# An antibody Fv against CinA

The binder covered a mixed surface of the damage-inducible protein CinA from Alphaproteobacteria: the helices near either end of the chain, an adjoining strand and the C-terminal tail. This surface offered acidic and basic side chains alongside hydrophobic ones.

Target sequence: MLTSQKLSKKLLEACSNRNMKLLTAESCTGGLLSANITSVAGSSSVFSYGFICYTNESKSKFLNVSNKIINKFGAVSYQTVKQMLTGLCNQAETNTLTIAISGVAGPNRSEAKPVGLVFIGVKISSCKTEAIAELNFGNIERNKIQQKSVYEALKMSLNIIRDTSDYKL

Starting Fv: VH: QVQLQQSGAELSKPGASVKMSCKASGYNFTDHYIHWIKQRPGQGLEWIGYIDPSDGDTEYNQNFKDKATLTADKSSSTAYMELSSLTSEDSAVYYCARLLPRSSYWGQGTTLTVSS VL: DIQLTQSPSSLAVSAGDNVTMSCKSSQSLQYSVQLNYYLAWYQQKPGQSPKLLIYWASNRHSGVPDRFTGSGSGTDFTLTISRVQVEDLAIYYCHQSWHGYTFGGGTKLEIK

The predicted pose of the binder on its target:
Amino acid sequence: MLTSQKLSKKLLEACSNRNMKLLTAESCTGGLLSANITSVAGSSSVFSYGFICYTNESKSKFLNVSNKIINKFGAVSYQTVKQMLTGLCNQAETNTLTIAISGVAGPNRSEAKPVGLVFIGVKISSCKTEAIAELNFGNIERNKIQQKSVYEALKMSLNIIRDTSDYKL
Amino acid sequence: QVQLQQSGAELSKPGASVKMSCKASGYNFTDHYIHWIKQRPGQGLEWIGYIDPSDGDTEYNQNFKDKATLTADKSSSTAYMELSSLTSEDSAVYYCARLLPRSSYWGQGTTLTVSS
Amino acid sequence: DIQLTQSPSSLAVSAGDNVTMSCKSSQSLQYSVQLNYYLAWYQQKPGQSPKLLIYWASNRHSGVPDRFTGSGSGTDFTLTISRVQVEDLAIYYCHQSWHGYTFGGGTKLEIK
């Protein structure tokens, strides 16, 4: 199994080869995704910036996530992650990969949702390519949920970029 | 126009090793994993592993960790699989493939026959 | 690793019939949504390499006739072929790439 650091390196190379930029929006991972990406030398040519939107208010303020959506579906939901991606894409240049994560890292439940529930979305800014996954890591340690979230976000991103090359060119 | 061209049929004896190839064309070889799949006569598809040609990283099915070795040569755009300590159970068609969520490209298969 | 169990192992039908085949994953509910994202169906005709039919559980690959329908979610997935034609004689495999890479055991479709 590849590590998140190896996946970050592969993702940055894939983006660089396609002249793609990379933006992130993180909630439960607290910047860990961006830290994995920037741990790779030369990442500044691809990764531009990320948001740590840890609170509901910050999701609305920085990513224009609807308060109605958060109230109806919660911050940990398909609908919220979809709007986080839209917020990133609205700020992005053409040909930008955007990644959004929202989940319950624990140890306590949030929004009556179980520990280990995580939504991860990946979208390319100038096309309709989008994937949003609901992940159930189970009631495991907080740091493990965060690490698994980062791993899966990187894996989804690499798969989407490689897959989109066959469809969009 | 993506194409994976595999090497020809192999006839081997028990205990020997064999190395087969998969030459890629129509895309940037280092952009995608190359997967290998085994299919015994009349049986299903069994995933062996993949190689990332960009850096040589591999992942193997546990059942094949001591059987198969995957390598790649960037300069020739060719992936290789070596099977060691051959037995009759290794007689199969072996495919290389580029597997993605929304697309796949498969080689034509290499038939290996292991007989005494 | 995730195991995929296909049923039935074989079917024999007449041209024009509708058929349904099943693929069930071994992973618990905590991964069920990801499998919808990473679940595919492949068709392998005699003497040929496998060909992608359905991706993301329900989306037809380019050029696949609309009589092929993928559905399901969670751990339970189906491939339905309406108005089966002689050319549909093949073995059908489900495949997941969520954790590792796994093929189901296959369902052989024969035309009477």
């Amino acid at each position: 199994m590849l590590t998140s650091q190896k996946l970050s390196k592969k993702l940055l190379e894939a983006c660089s080869n396609r002249n793609m930029k990379l933006l992130t929006a993180e909630s439960c991972t607290g910047g860990l995704l961006s830290a994995n990406i920037t741990s790779v030398a030369g990442s500044s040519s691809v990764f531009s910036y990320g948001f740590i939107c840890y609170t509901n208010e910050s999701k609305s303020k920085f990513l224009n996530v609807s308060n109605k959506i958060i109230n109806k579906f919660g911050a940990v939901s398909y609908q919220t992650v979809k709007q986080m991606l839209t917020g990133l894409c609205n700020q992005a240049e053409t040909n930008t990969l955007t990644i959004a994560i929202s989940g319950v890292a624990g140890p306590n439940r949030s929004e009556a949702k179980p520990v280990g529930l995580v939504f991860i979305g990946v979208k390319i800014s100038s096309c309709k390519t989008e994937a949003i996954a609901e992940l159930n890591f189970g009631n495991i340690e907080r740091n493990k949920i965060q690490q698994k979230s980062v791993y899966e976000a990187l894996k989804m991103s690499l798969n989407i970029i490689r897959d989109t090359s066959d469809y969009k060119l | 126009q993506v194409q994976l061209q595999q090497s020809g049929a192999e006839l081997s004896k028990p205990g020997a090793s064999v190395k087969m190839s998969c030459k890629a064309s129509g895309y940037n070889f280092t952009d995608h994993y190359i997967h290998w799949i085994k299919q015994r006569p009349g049986q299903g598809l069994e995933w062996i592993g993949y190689i990332d040609p960009s850096d040589g990283d591999t992942e193997y099915n546990q059942n094949f960790k001591d059987k198969a070795t995957l390598t790649a040569d960037k300069s020739s755009s060719t992936a290789y699989m070596e099977l060691s300590s051959l037995t009759s159970e290794d007689s199969a068609v072996y495919y290389c493939a580029r597997l993605l969520p929304r697309s796949s490209y498969w080689g034509q298969g290499t038939t290996l026959t292991v007989s005494s | 690793d995730i195991q995929l169990t296909q049923s039935p192992s074989s079917l024999a039908v007449s041209a024009g019939d509708n058929v349904t085949m099943s693929c069930k994953s071994s992973q618990s509910l905590q991964y069920s949504v990801q499998l919808n994202y990473y679940l595919a169906w492949y068709q392998q005709k005699p003497g040929q390499s496998p060909k992608l039919l359905i991706y993301w559980a329900s989306n037809r690959h380019s050029g696949v006739p609309d009589r092929f329908t993928g559905s399901g979610s969670g751990t339970d997935f189906t491939l339905t072929i309406s108005r089966v034609q002689v050319e549909d004689l093949a073995i059908y495999y489900c495949h997941q790439s969520w954790h590792g890479y796994t093929f189901g055991g296959g369902t052989k479709l024969e035309i009477k």

The prefixes H: and L: mark the binder's heavy and light chains, and unprefixed residues belong to the target. Numbering runs sequentially along each chain rather than following an antibody scheme. All structures and binding outcomes here were predicted in silico, not measured.

At the start, H:D52, H:D55 and H:D57 formed salt bridges with K10, the first also reaching R162 and the last K6. CDR-H3 lay against N159, R162, D163, D166 and Y167, while the light chain met the strand from A131 to L135 and the helix bearing E152 and K155. Each design was built on, and compared with, the best so far, called the incumbent.

## 1. H:S54Q/L:Q34W

With H:S54Q/L:Q34W, predicted affinity went sharply down. H:S54 in CDR-H2 had only grazed E13, while L:Q34 in CDR-L1 had rested against L135. The variant could not be placed reliably on the target, so its contacts were unknown. A bulky indole may have been hard to accommodate beside the strand, but the two swaps could not be judged separately.

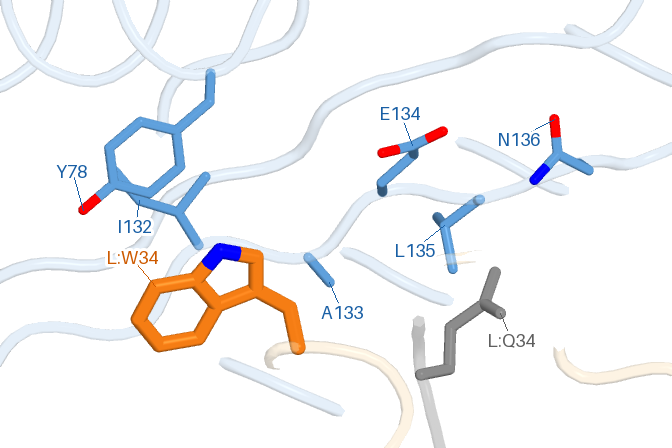
L:Q34W laid onto the earlier pose near target residues E134, L135 and N136, with the old side chain gray, the new one orange and the target blue. Only one of the repeated predictions is pictured each time, with dashes for its possible hydrogen bonds; some don't hold up in repeat predictions, and the text doesn't count them.

## 2. H:L100I

Introducing H:L100I brought a steep decline in predicted binding. The CDR-H3 leucine had packed against R162 and D163, and with isoleucine no convincing pose emerged. The two isomers are similarly hydrophobic, but isoleucine branches next to the backbone. Shape therefore seemed to matter, either for the fit against the helix or for the conformation of the loop.

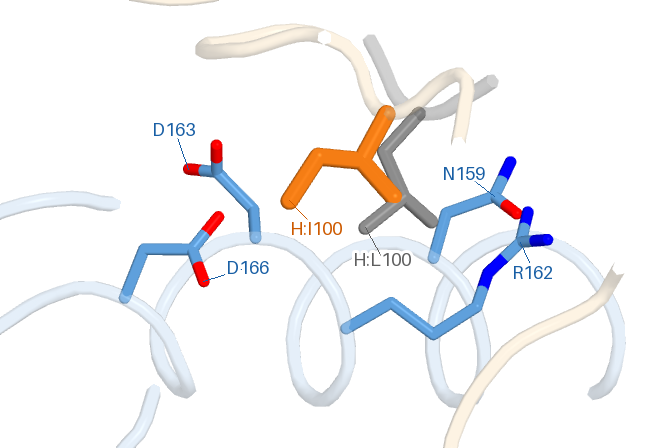
H:L100I with target residues N159, R162, D163 and D166.

## 3. H:R102Q

As long as it carried H:R102Q, the binder was expected to fall far short of the incumbent. This CDR-H3 arginine had formed a salt bridge with D163, lain against D163 and Y167, and made backbone hydrogen bonds to both. Glutamine left the binding mode unresolved. Shorter and neutral, it probably could not replace a long cationic side chain beside an acid and an aromatic ring.

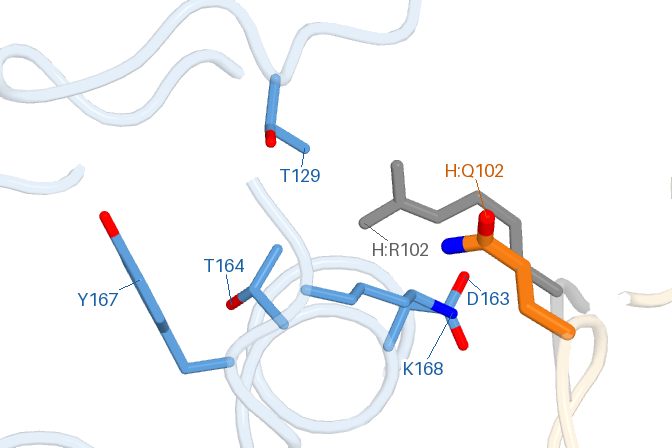
H:R102Q with target residues D163, T164 and Y167.

## 4. L:Q30S

The L:Q30S variant, set against the incumbent, was a stronger binder in the prediction. The CDR-L1 glutamine had merely brushed N136, and serine made no lasting target contact, so direct interactions did not explain the gain. A smaller side chain may have let the loop settle differently. This design became the incumbent.

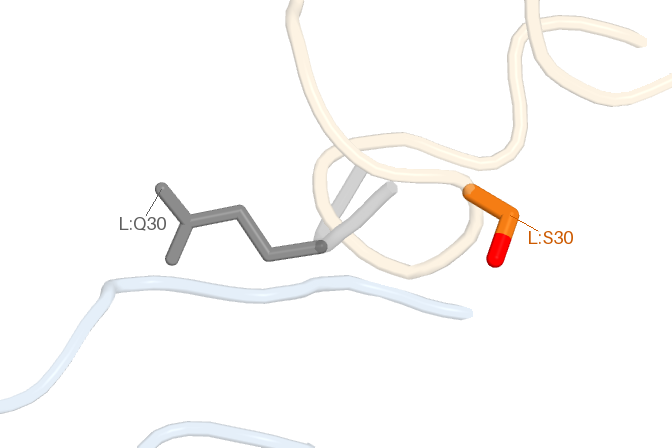
L:Q30S, with the old binder laid onto the new pose and no target residue near enough to draw.

## 5. L:Q34M

For the L:Q34M variant, modelled binding deteriorated severely. In the new incumbent, L:Q34 packed against E134 and shared a backbone-to-backbone hydrogen bond with it. Methionine gave no trustworthy pose, although it could in principle offer the same backbone groups. Like tryptophan, it lacked glutamine's polar amide, which may have suited this position beside an acidic residue.

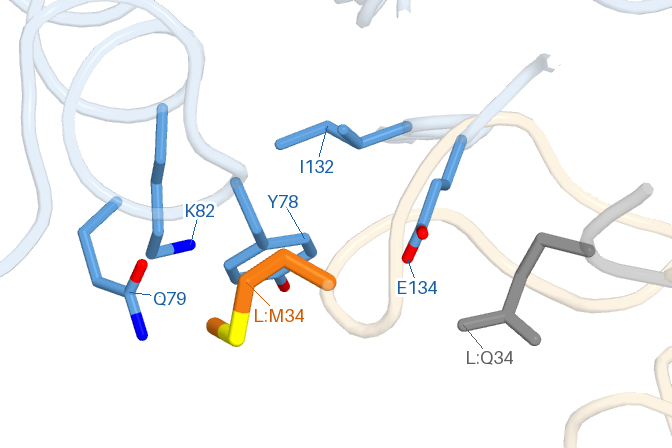
L:Q34M laid onto the earlier pose near target residues Y78, I132 and E134.

## 6. H:L100V/L:S97K

Under H:L100V/L:S97K, computed affinity dropped a long way, and the complex could not be modelled with confidence. H:L100 had lain against R162 and D163, and L:S97 in CDR-L3 had made a backbone hydrogen bond to K155. Valine repeated the early branching of isoleucine, while the new lysine might have been repelled by K155. Either swap could have been responsible.

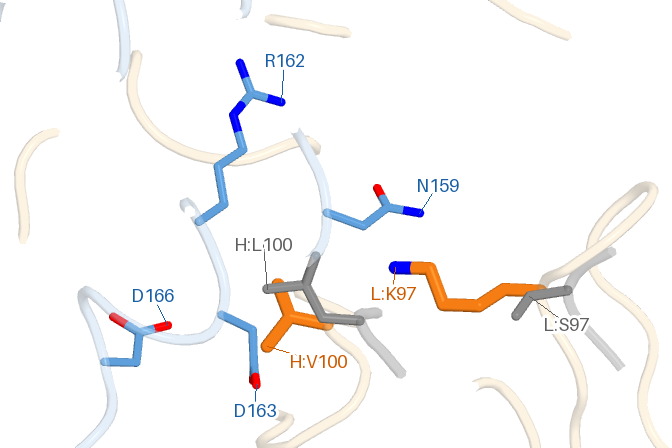
H:L100V/L:S97K with target residues N159, R162, D163 and D166.

## 7. H:H32Q/H:R102N

Bringing in H:H32Q/H:R102N produced a large loss of predicted binding, with no dependable pose. H:H32 in CDR-H1 had packed on R162, and H:R102 had held D163 through packing and a backbone hydrogen bond. The result echoed design 3, although the arginine made no salt bridge in this incumbent, hinting that its length mattered too. Losing the histidine ring may also have contributed.

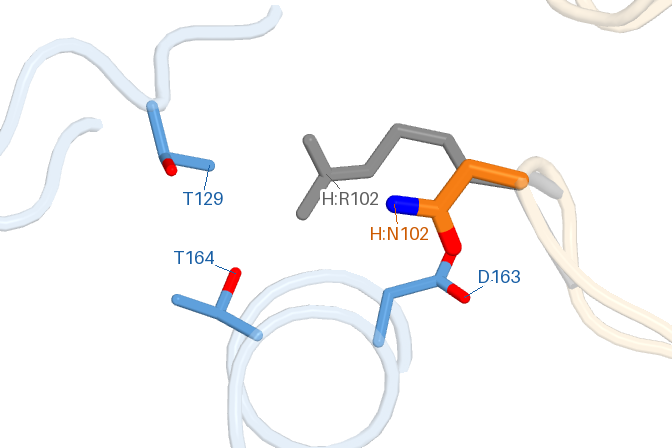
H:R102N laid onto the earlier pose near target residues T129, D163 and T164.

## 8. H:D55N/L:Y31I

Provided H:D55N/L:Y31I was included, the binder was predicted to trail the incumbent by a wide margin. H:D55 in CDR-H2 had formed a salt bridge with K10, whereas L:Y31 in CDR-L1 had only skimmed E134 and N136. The pair removed a negative charge and an aromatic ring together, and no reliable pose remained to show which loss mattered.

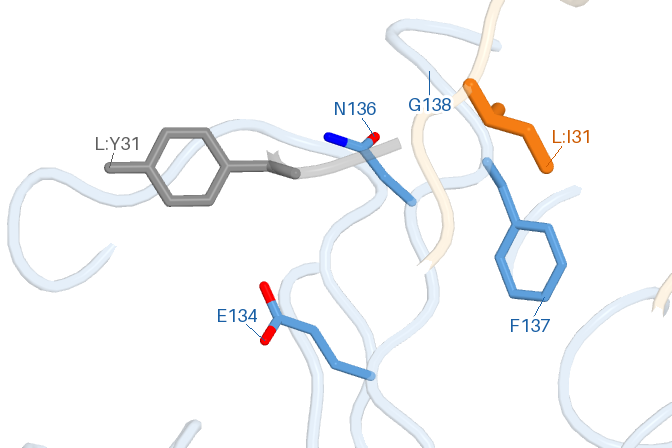
L:Y31I laid onto the earlier pose near target residues E134, N136 and F137.

## 9. L:L29E

Compared with the incumbent, the L:L29E variant was computed to be a much stronger binder. Neither leucine nor glutamate at this CDR-L1 position held a steady contact with the target. Elsewhere, L:Y31 gained a hydrogen bond to E152, H:L100 gained packing on D166, and H:P101 gained packing on D163. Hydrogen bonds from H:S103 to D163 and from the L:S97 backbone to K155 disappeared.

The effect thus appeared indirect, perhaps a repositioning of CDR-L1 that adjusted how the whole Fv sat. This design took over as incumbent, retaining L:Q30S.

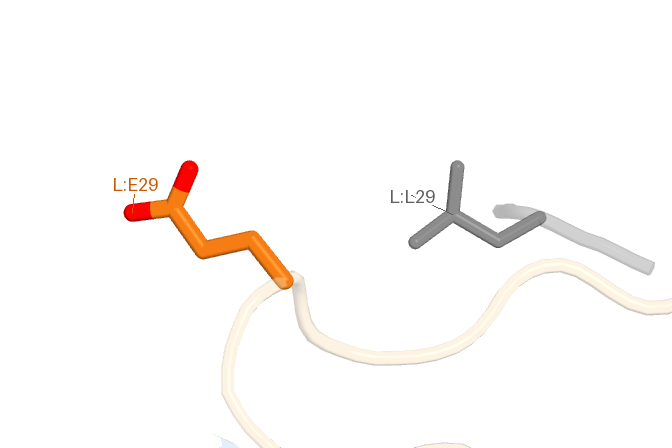
L:L29E, with the old binder laid onto the new pose and no target residue within drawing range.

## 10. H:D55S

For the H:D55S variant, predicted binding persisted essentially unchanged. The salt bridge to K10 became a hydrogen bond. Also lost were the H:D52 salt bridge to R162, H:P101 packing on D163 and the H:S103 hydrogen bond to D166. A charge at H:55 thus seemed dispensable here, perhaps because neighbouring aspartates still served K10. That cautioned against blaming design 8 on charge loss alone. The incumbent stayed.

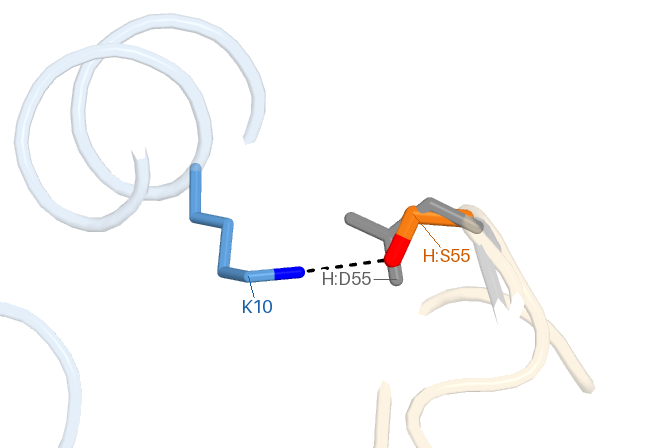
H:D55S with target residue K10.

## 11. L:Q34V/L:H99T

With L:Q34V/L:H99T, modelled affinity went down. Valine preserved both the backbone hydrogen bond and the packing that glutamine had made with E134. In CDR-L3, however, L:H99 had hydrogen-bonded to E152 and packed on K155, and the shorter threonine only glanced off K155. The contacts pointed toward the histidine as the costlier loss, though neither swap was tried alone.

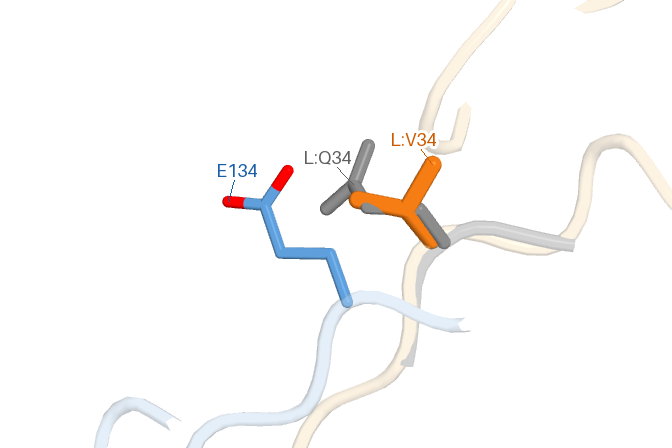
L:Q34V with target residue E134.

## 12. H:P101S/L:Y37R

Introducing H:P101S/L:Y37R gave no real shift in predicted binding. In CDR-H3, proline's packing on N159 and D163 gave way to serine's side-chain and backbone hydrogen bonds to D163. In CDR-L1, arginine kept tyrosine's contact with A131, lost that with I132 and bonded to the E130 backbone.

H:Y33 gained a hydrogen bond to R162, but H:L100 stopped packing on that residue, and backbone bonds from H:D31 to R162 and H:R102 to D163 vanished. Gains and losses apparently balanced, and neither swap was kept.

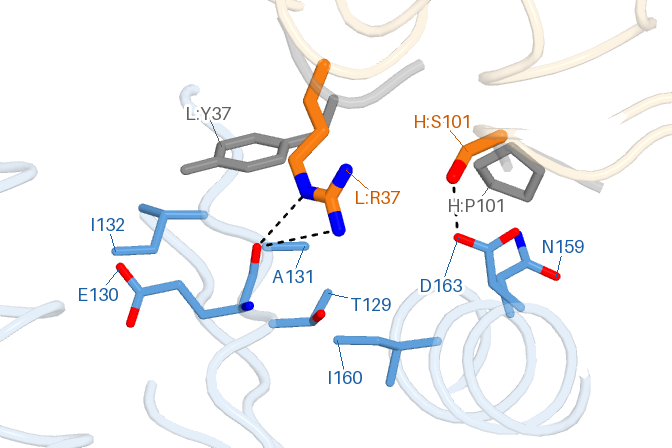
H:P101S/L:Y37R with target residues E130, A131, I132, N159 and D163.

## 13. L:V33E/L:Y38L

So long as it bore L:V33E/L:Y38L, the binder was expected to underperform the incumbent badly. In CDR-L1, L:V33 had packed on L135, and L:Y38 had lightly touched A131, M156 and N159. Neither replacement kept a steady contact. The L:Y31–E152 and H:S103–D166 hydrogen bonds also went, as did H:L100 packing on D166. Glutamate was plausibly a poor partner for hydrophobic L135, but the missing tyrosine could equally have unsettled the loop.

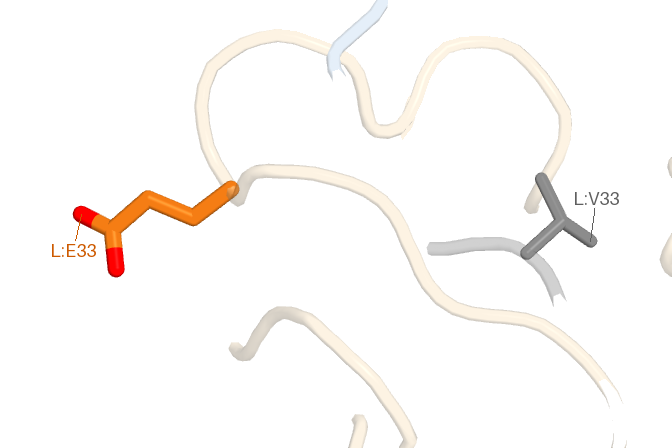
L:V33E, with the old binder laid onto the new pose and no target residue close enough to show.

## 14. H:S54R/H:P101N

The H:S54R/H:P101N variant, set against the incumbent, was predicted to bind more strongly. H:S54 had grazed K10, and arginine made similarly faint contact with E13 and N17. H:N101 kept proline's packing on D163, added a backbone hydrogen bond to it, and hydrogen-bonded to N159 where proline had only packed. H:Y33 gained a hydrogen bond to R162, while the H:D31 backbone bond to R162, H:L100 packing on D166 and L:H99 packing on K155 were lost.

Unlike proline, asparagine offers a backbone NH and a polar amide, and unlike serine in design 12, it engaged both N159 and D163. That made it a plausible source of the gain, although its contribution was not isolated. Both swaps were kept.

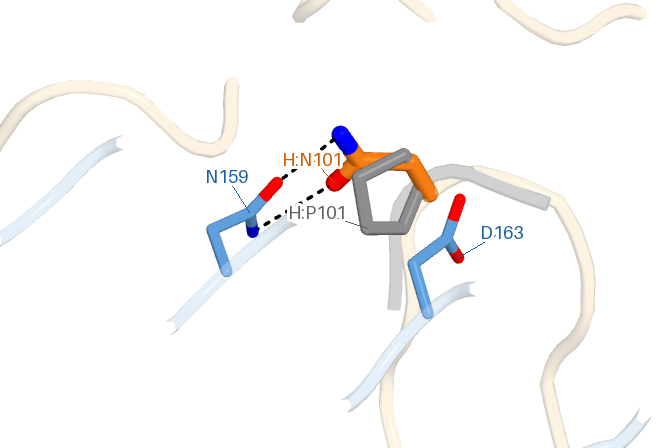
H:P101N with target residues N159 and D163.

## The resulting Fv

Design 14 was the best overall, carrying H:S54R/H:P101N/L:L29E/L:Q30S. It had a confidently modelled interface and was predicted to bind far better than the starting Fv.

Final Fv: VH: QVQLQQSGAELSKPGASVKMSCKASGYNFTDHYIHWIKQRPGQGLEWIGYIDPRDGDTEYNQNFKDKATLTADKSSSTAYMELSSLTSEDSAVYYCARLLNRSSYWGQGTTLTVSS VL: DIQLTQSPSSLAVSAGDNVTMSCKSSQSESYSVQLNYYLAWYQQKPGQSPKLLIYWASNRHSGVPDRFTGSGSGTDFTLTISRVQVEDLAIYYCHQSWHGYTFGGGTKLEIK

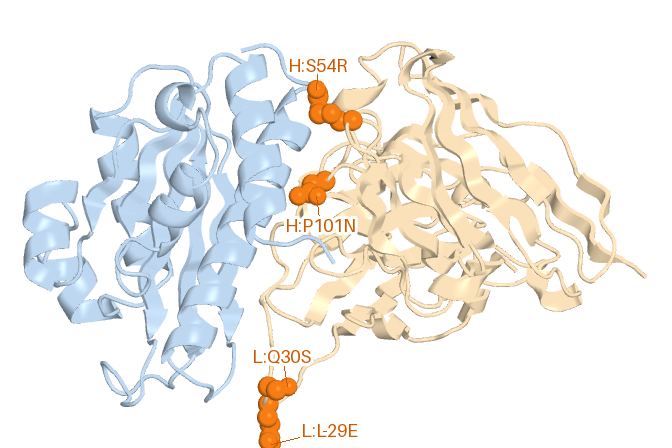
The final complex, with the target pale blue, the binder pale orange and the side chains that differ from the start as orange spheres.

## What CinA wants from a binder

The predictions favored an acidic CDR-H2, with H:D52 and H:D57 facing K6, K10 and R162, although serine could stand in at H:55. The rings of H:H32 and H:Y33 packed on R162. Across N159 to Y167, the preferred arrangement was leucine at H:100, asparagine at H:101 (adopted together with H:R54) and a long arginine at H:102, with H:R98 and H:S103 holding D166.

On the light chain, the models favored hydrophobic cover for L135 from L:Y31, L:V33 and L:W98, glutamine at L:34 against E134, and hydrogen bonds to E152 from L:Y31 and L:H99. They also rewarded glutamate at L:29 and serine at L:30, neither of which contacted the target steadily.

The predictions argued against beta-branched residues at H:100, shorter neutral ones at H:102 and large nonpolar ones at L:34. Less certainly, since these swaps came in pairs, they discouraged an acid at L:33 and the loss of the rings at L:31, L:38 and L:99.